Substitutions in a minibinder against a hemerythrin-like protein

The target was a hemerythrin-like domain-containing protein from Streptomycetaceae, or possibly one domain of it: MGHGGDVIQELTTDHREVDELFGQFEDALPGSADRKRLVDAITIELVRHSVAEEMHLYPAVREHLEEGDALADKEIADHARVEQLLKDLEERAPDDTDFDRLVVKLKTEVTSHVDDEENHLFPQLRNHVHSYILESLGEKVREAKKTAPTRPHPAAPSKPPANRLLAPGLGLVDRARDYVTGRGR

The starting design was a minibinder of 70 residues: MSLAERFNRLSERGMYYAGKYLGGNDNPSYRAIAKAAAEEMIAILDQLDSPEAREFRDALQQQYDAVFNQ

This is the structural model for those sequences.
Amino acid sequence: MGHGGDVIQELTTDHREVDELFGQFEDALPGSADRKRLVDAITIELVRHSVAEEMHLYPAVREHLEEGDALADKEIADHARVEQLLKDLEERAPDDTDFDRLVVKLKTEVTSHVDDEENHLFPQLRNHVHSYILESLGEKVREAKKTAPTRPHPAAPSKPPANRLLAPGLGLVDRARDYVTGRGR
Amino acid sequence: MSLAERFNRLSERGMYYAGKYLGGNDNPSYRAIAKAAAEEMIAILDQLDSPEAREFRDALQQQYDAVFNQ
């Protein structure tokens, strides 16, 4: 398994990489700089992943699946809860008494969201959407992740066309901030 | 306050007011605040004197021009 292929393969690979990062977090010493570095890495991967889903996957869900609007709205609501947790963690020191508790809440929300996508949403896409569309969506998601935000922006739009217009600009500023602050290195 | 902390605060302030301005709120104060924040961010990137900072500076200058000089 690896990046590439259709949208389901690409996003499932992201999910496994985030799983690995949560595992590394749990192995790192509480209060350590390593735990902060790992939460930052988790944030970068989750935000890039979630924005790409909002830009391309969920619009396709609305278009191709019979209950698509309800399915997409549910996944976007999950993203909003996750993004607020990521925002609460962004400037929090790793030795703060709430830091580890917030990461546990984050992992719980992410695990539930991923299970729903992999066990309910993705099988419906496989069953109702032509494989060439799923391949095309894979390409779009990979491209979107290259310029997506790397920091949580809970007030930013979660639907096209606004999110496609604004995400690359937010991504530029986020990457400049990451460079200047050393975040994600 | 470090340059990094200052850059972070300018980024938060600039994105907030730019979002208001670009979202259709034609308040001249919001435009002015966003513009000033972006200008100071560009100045900080100029101070860093590295190839990476120059790339970010140039990209941010292009966005600044598209938003504020049109």

The site centered on a target helix where the nonpolar Leu170, Leu172, Val173, Ala176 and Val180 lay alongside Arg177 and Tyr179. From the binder's first helix, Ala4, Phe7, Asn8, Ser11, Glu12 and Met15 met this surface, several of them converging on target Arg177. Binder Ser50, in a loop, and Glu52, Phe56 and Ala59, in the third helix, covered the side bearing target Leu172 and Tyr179.

All structures and changes in binding described here were computed, and none was measured in the laboratory. Each candidate was made from, and compared with, the best design up to that point, called the parent sequence.

1. The first candidate combined S11N and M41V. Binder Ser11 had rested against target Arg177, while Met41, in the binder's second helix, only grazed target Val173. Predicted binding was much weaker, and the starting design remained the parent. The candidate could not be placed reliably on the target. Asparagine may have been too bulky beside Arg177, but the substitutions were not tested separately.

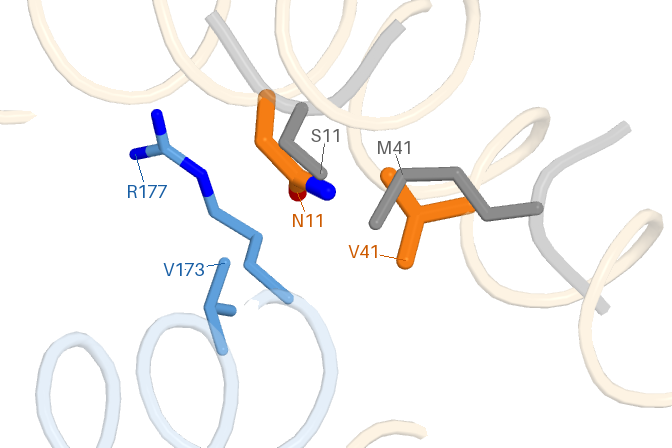
S11N and M41V near target Val173 and Arg177, with old side chains in gray, new ones in orange and target residues in blue. In every panel, a dashed line is a polar contact in that particular model; the discussion ignores those that don't recur across predictions.

2. A53L and A59D both changed the binder's third helix, where Ala53 had marginal contact with target Tyr179 and Ala59 lay against target Leu172. The predicted effect was strongly negative, and both were dropped. No dependable binding geometry emerged. One plausible cause was the cost of taking a charged aspartate out of water to face a leucine, though the larger residue at position 53 may also have mattered.

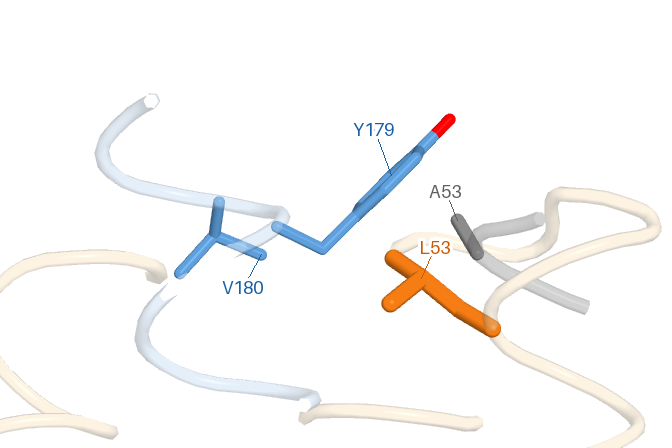
A53L beside target Tyr179 and Val180.

3. G23L added a side chain at a position in the binder's first helix that had made no consistent contact with the target. Predicted binding became much stronger, and this candidate became the parent sequence. Leu23 settled against target Ala162 and Leu166, while binder Leu22 gained contact with target Leu166 and binder Met41 with target Val173. The leucine probably helped by burying a nonpolar patch, and it may also have steadied the helix, since glycine is a poor helix former.

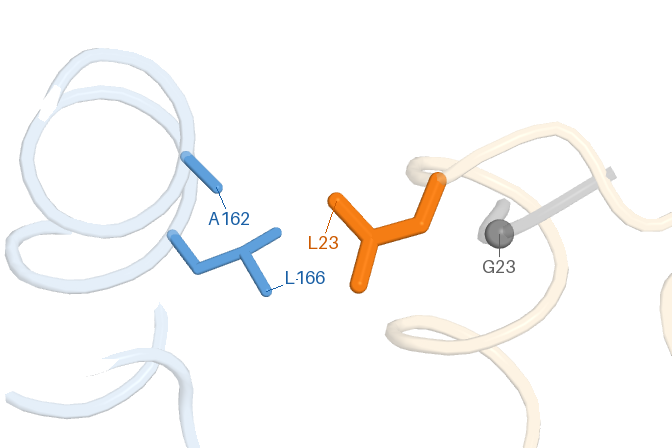
G23L with target Ala162 and Leu166.

4. F7E and S50D introduced acidic side chains. Binder Phe7 had lain across target Ala176, Arg177 and Val180, and binder Ser50 had hydrogen-bonded to target Tyr179. The pair had a large negative predicted effect and was discarded. The modelled complex was too uncertain to interpret. Losing the ring's nonpolar cover was a likely cost, even with a positively charged arginine nearby.

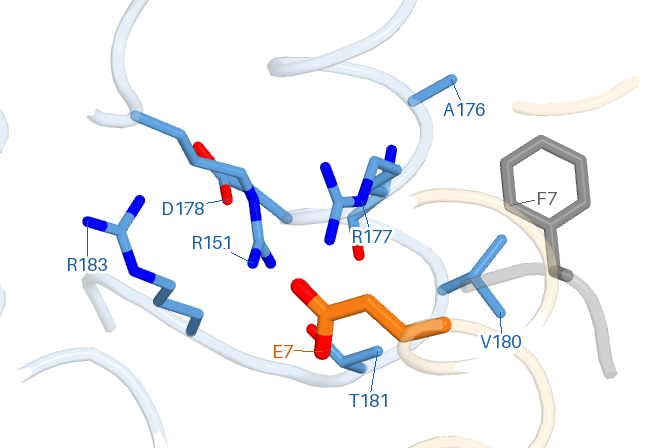
F7E, overlaid on the parent's pose, near target Ala176, Arg177 and Val180.

5. L23H came together with E52V. In the parent, binder Leu23 touched target Ala162 and Leu166, and binder Glu52 leaned on target Tyr179. Predicted binding was far weaker, so the parent was kept. Val52 still reached the tyrosine, but His23 had no lasting contact with the target. This suggested that the more polar histidine was a poor match for the nonpolar patch.

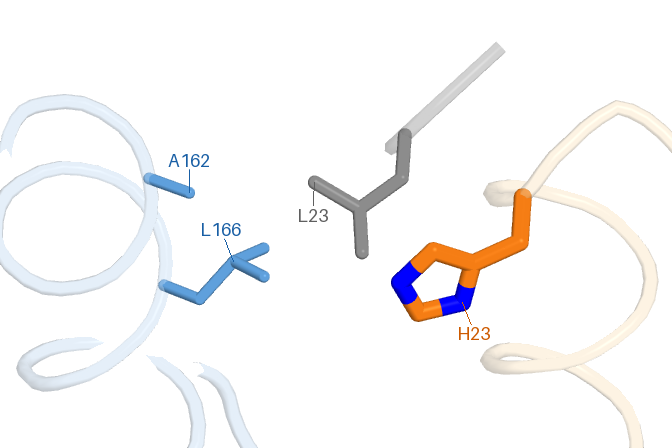
L23H with target Ala162 and Leu166.

6. S11A and M15Q altered the binder's first helix, where Ser11 had contacted target Arg177 and Met15 had touched target His153, Leu170 and Val173. The predicted effect was positive, and both entered the parent sequence. Ala11 stayed against the arginine. Gln15 kept contact with target Leu170 and Val173 and formed hydrogen bonds to Asp174, Arg177 and the backbone of Leu170. Binder Asn8 also reached target Thr181, while binder Met41 left Val173. An amide that both donates and accepts hydrogen bonds plausibly suited this partly polar surface, although the alanine may have contributed too.

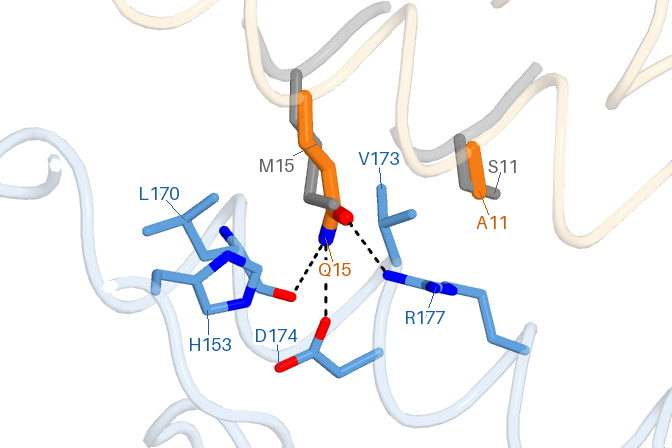
M15Q and S11A among target His153, Leu170, Val173, Asp174 and Arg177.

7. E12F replaced a binder glutamate that had formed salt bridges with target Lys87 and Arg177 while lying near the like-charged Glu90. Binding was predicted to be weaker, and the glutamate stayed. Phe12 found no stable partner on the target. Binder Asn8 lost contact with target Thr181 and binder Gln15 lost its bond to Arg177, though binder Leu60 reached target Leu172. The salt bridges apparently outweighed any repulsion from Glu90.

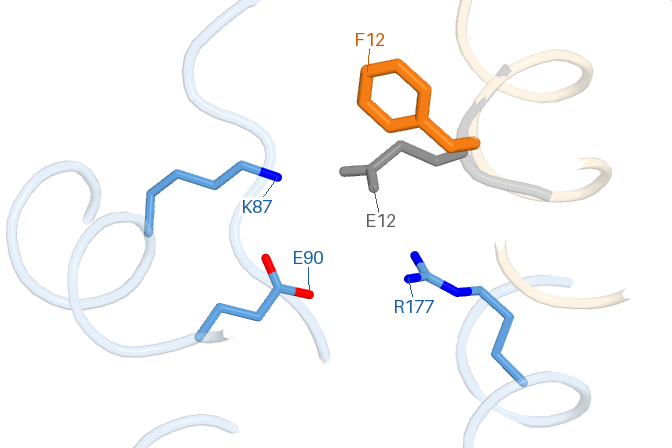
E12F near target Lys87, Glu90 and Arg177.

8. Q15L exchanged the binder glutamine, which had hydrogen-bonded to target Asp174, Arg177 and the Leu170 backbone, for a nonpolar residue of similar size. Its predicted effect was negative, and it was not kept. Leu15 still touched target Leu170 and Val173, but its side chain could form no hydrogen bonds. Binder Met41 regained Val173, and binder Asn8 lost target Thr181. Made alone, this substitution gave fairly direct evidence that the polar contacts at position 15 were useful.

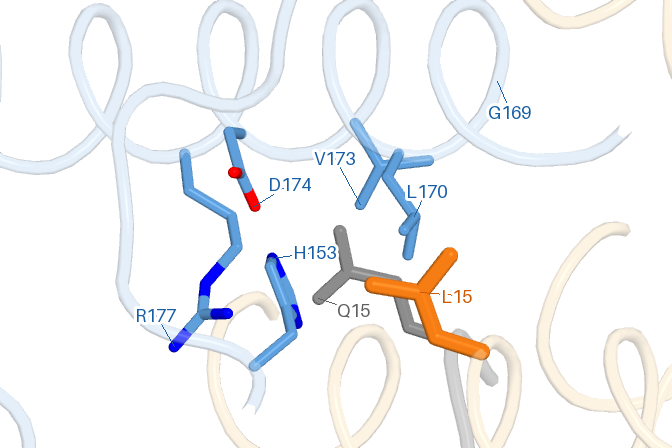
Q15L with target Leu170, Val173, Asp174 and Arg177.

9. Q15F and A53M put an aromatic ring in place of the same hydrogen-bonding glutamine and lengthened binder Ala53, which had only brushed target Tyr179. Predicted binding was much weaker, and the parent stood. With no trustworthy placement of the binder, contacts could not explain the result. Loss of the amide and crowding at either position were both possible.

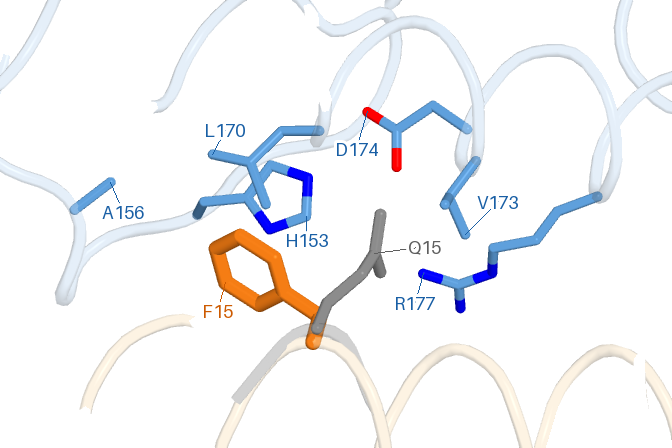
Q15F, overlaid on the parent's pose, near target His153, Leu170, Val173, Asp174 and Arg177.

10. Q15N shortened that glutamine by one carbon, and F56W enlarged a binder ring that had rested on target Arg175, Ala176 and Tyr179. The predicted effect was negative, and neither was carried forward. Trp56 added contact with target Leu172, but Asn15 touched only target Leu170 and made no hydrogen bonds across the interface. Binder Ala4 and Asn8 also lost target Val180 and Thr181, respectively. Asparagine was probably too short to reach glutamine's partners, though tryptophan could also have shifted the fit.

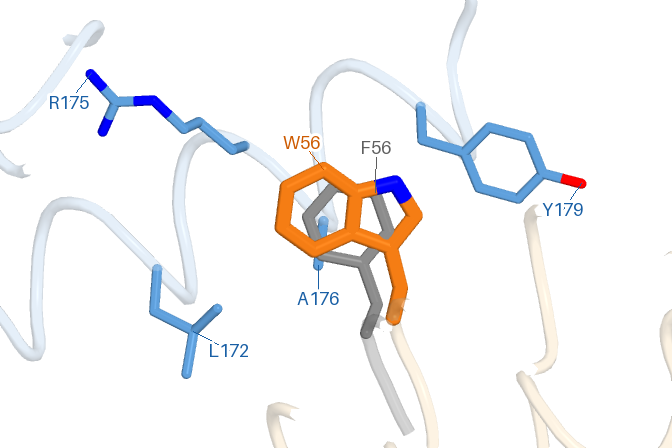
F56W against target Leu172, Arg175, Ala176 and Tyr179.

11. A11S and L23G restored two starting residues. Binder Ala11 had touched target Arg177, and binder Leu23 by then covered target Pro157, Ala162 and Leu166. The result was far weaker predicted binding, so the parent was unchanged. Ser11 kept its contact with the arginine and added a hydrogen bond, whereas Gly23 made no persistent contact. Uncovering the nonpolar patch was the likelier cause, in keeping with candidate 3.

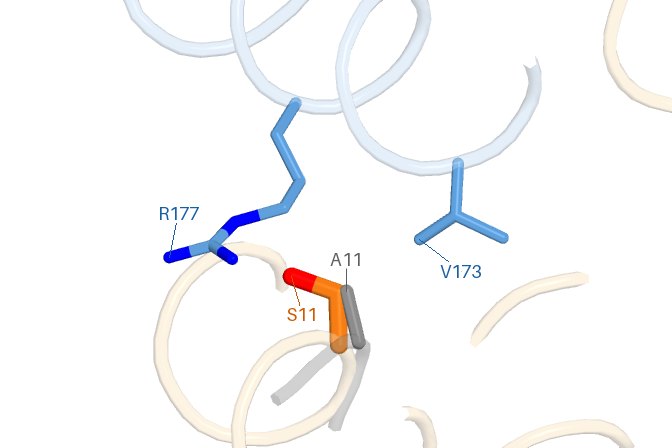
A11S beside target Val173 and Arg177.

12. F7Y added a hydroxyl to the binder ring lying on target Ala176, Arg177 and Val180. Predicted binding weakened, and phenylalanine was retained. Tyr7 touched the same residues. Target Arg177 gained packing from binder Asn8 but lost its hydrogen bond with binder Gln15, and binder Met41 returned to target Val173. These shifts offered no clear explanation, although a hydroxyl can be costly to bury in nonpolar surroundings.

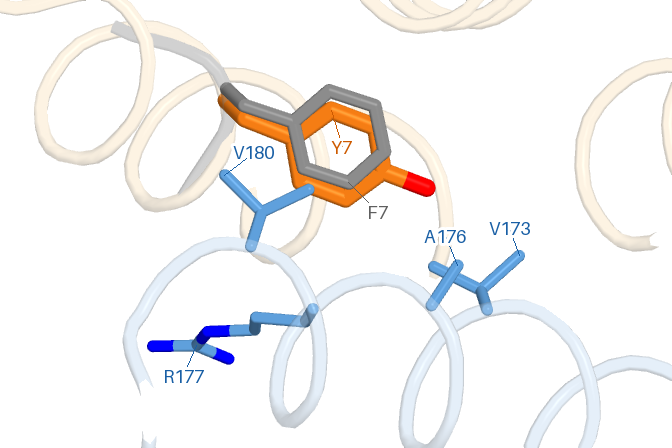
F7Y with target Val173, Ala176, Arg177 and Val180.

13. L22T and L60F replaced two binder leucines. Leu22, in the first helix, had sat against target Leu166, and Leu60, in the third, had scarcely reached target Leu172 and Val173. The predicted effect was strongly negative, and both leucines stayed. Thr22 contacted target Leu165 and Leu166, and Phe60 met target Leu172, Val173 and Ala176. However, binder Ala4 and Asn8 lost target Thr181, and binder Glu12 lost its salt bridge to target Lys87. The larger ring may have tilted the binder, or threonine may have unsettled its helix, so that local gains came with distant losses.

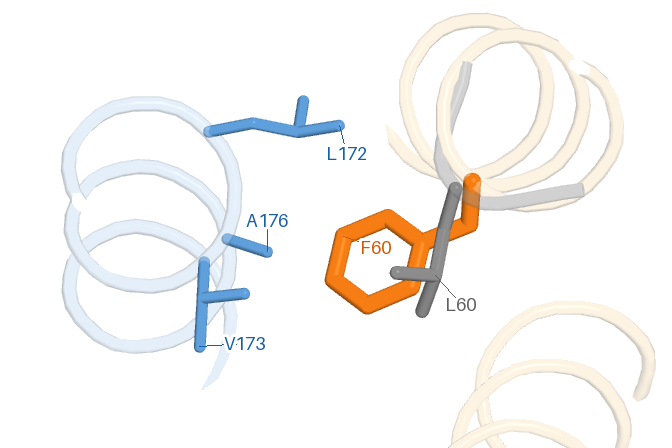
L60F near target Leu172, Val173 and Ala176.

14. N8S was paired with Q63L. Binder Asn8 had hydrogen-bonded to target Arg177 and touched Thr181, while Gln63, in the binder's third helix, had lain against target Leu172. Predicted binding was stronger, and both joined the parent sequence. Ser8 kept the hydrogen bond and also packed against the arginine, and Leu63 covered target Gly169 and Leu172. Binder Phe56 reached Leu172 as well. Target Arg177 gained packing from binder Glu12 but lost its contact with binder Ala11 and its bond to Gln15. Leucine plausibly suited the nonpolar surface better than glutamine, but neither substitution could be credited alone.

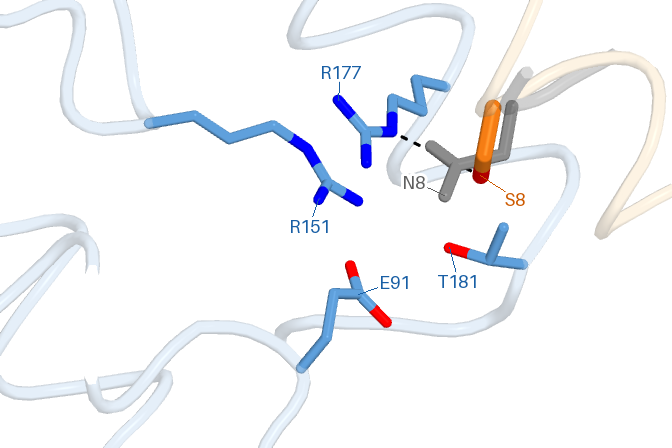
N8S with target Glu91, Arg151, Arg177 and Thr181.

15. Q15Y and L22R changed the binder's first helix, where Gln15 had hydrogen-bonded to target Asp174 and the Leu170 backbone, and Leu22 had touched target Leu166. Predicted binding was about the same, and the parent was kept. Tyr15 lay against target His153, Leu170 and Val173 and hydrogen-bonded to Asp174 and Arg177. Arg22 contacted target Leu165 and Leu166, and among other shifts binder Tyr16 lost target Ala155. Tyrosine's hydroxyl may have stood in for the amide, although opposing effects of the two substitutions could not be excluded.

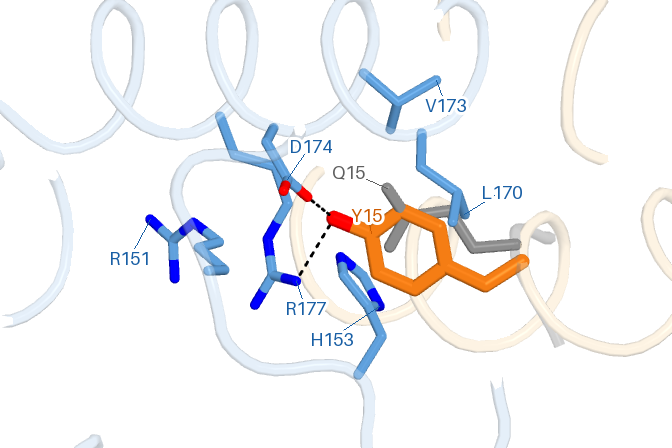
Q15Y among target His153, Leu170, Val173, Asp174 and Arg177.

16. F7E was combined this time with A59M. Binder Phe7 had covered target Ala176, Arg177 and Val180, and binder Ala59 had faced target Leu172. A large negative predicted effect left the parent in place. No reliable complex was obtained. The resemblance to candidate 4 pointed to glutamate at position 7, though that substitution was never made alone.

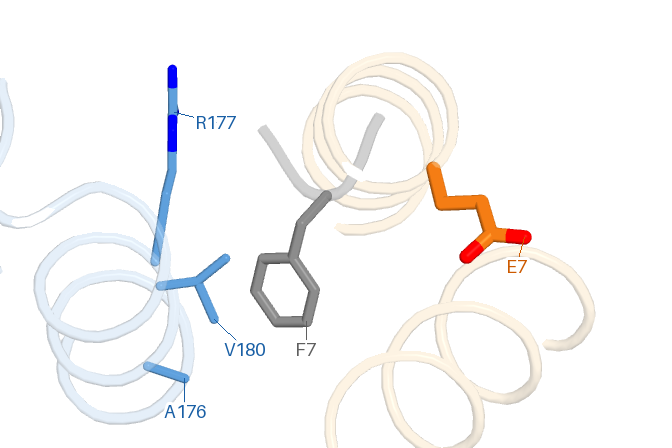
F7E, overlaid on the parent's pose, with target Ala176, Arg177 and Val180.

17. L22V and S50T replaced binder Leu22, which had touched target Leu166, and binder Ser50, which had hydrogen-bonded to target Tyr179. The predicted effect was roughly neutral, and neither was adopted. Val22 contacted target Leu165 and Leu166, and Thr50 preserved the hydrogen bond. Each new residue seemed to supply the same chemistry as the one it replaced.

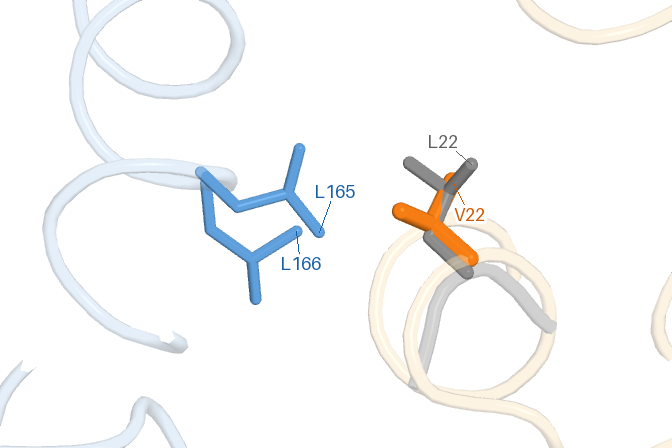
L22V beside target Leu165 and Leu166.

The best design overall was candidate 14, which carried N8S, S11A, M15Q, G23L and Q63L and had much stronger predicted binding than the starting design: MSLAERFSRLAERGQYYAGKYLLGNDNPSYRAIAKAAAEEMIAILDQLDSPEAREFRDALQQLYDAVFNQ

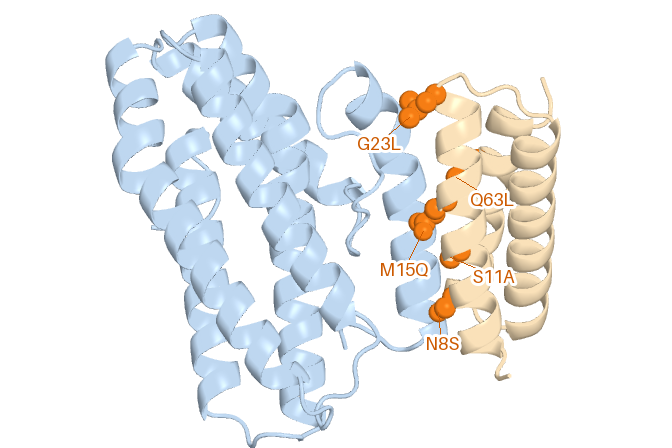
The final complex, with the target in pale blue, the binder in pale orange and side chains that differ from the start as orange spheres.

Taken together, the predictions favored a binder that covered the target's nonpolar surface while giving partners to its charged residues. The clearest gain came from leucine at binder position 23, over target Pro157, Ala162 and Leu166. Phenylalanine was preferred at position 7, against target Ala176, Arg177 and Val180. In the favored third helix, binder Phe56, Ala59 and Leu63 gathered around target Leu172, while a hydroxyl at binder loop position 50 bonded to target Tyr179.

For the polar contacts, the predictions favored glutamate at binder position 12, bridging to target Lys87 and Arg177, and a side chain at 15 able to reach and hydrogen-bond to target Asp174, as glutamine and tyrosine did. Small residues at binder positions 8 and 11 suited the space around target Arg177, and position 22 appeared to accept valine or arginine, though that evidence came from paired substitutions.

The predictions argued against glycine or histidine at binder position 23, tyrosine at 7, phenylalanine at 12, and nonpolar or shortened side chains at 15. With less certainty, they also disfavored acidic residues facing nonpolar target surface at binder positions 7 and 59, and added bulk at 53, 56, 59 and 60.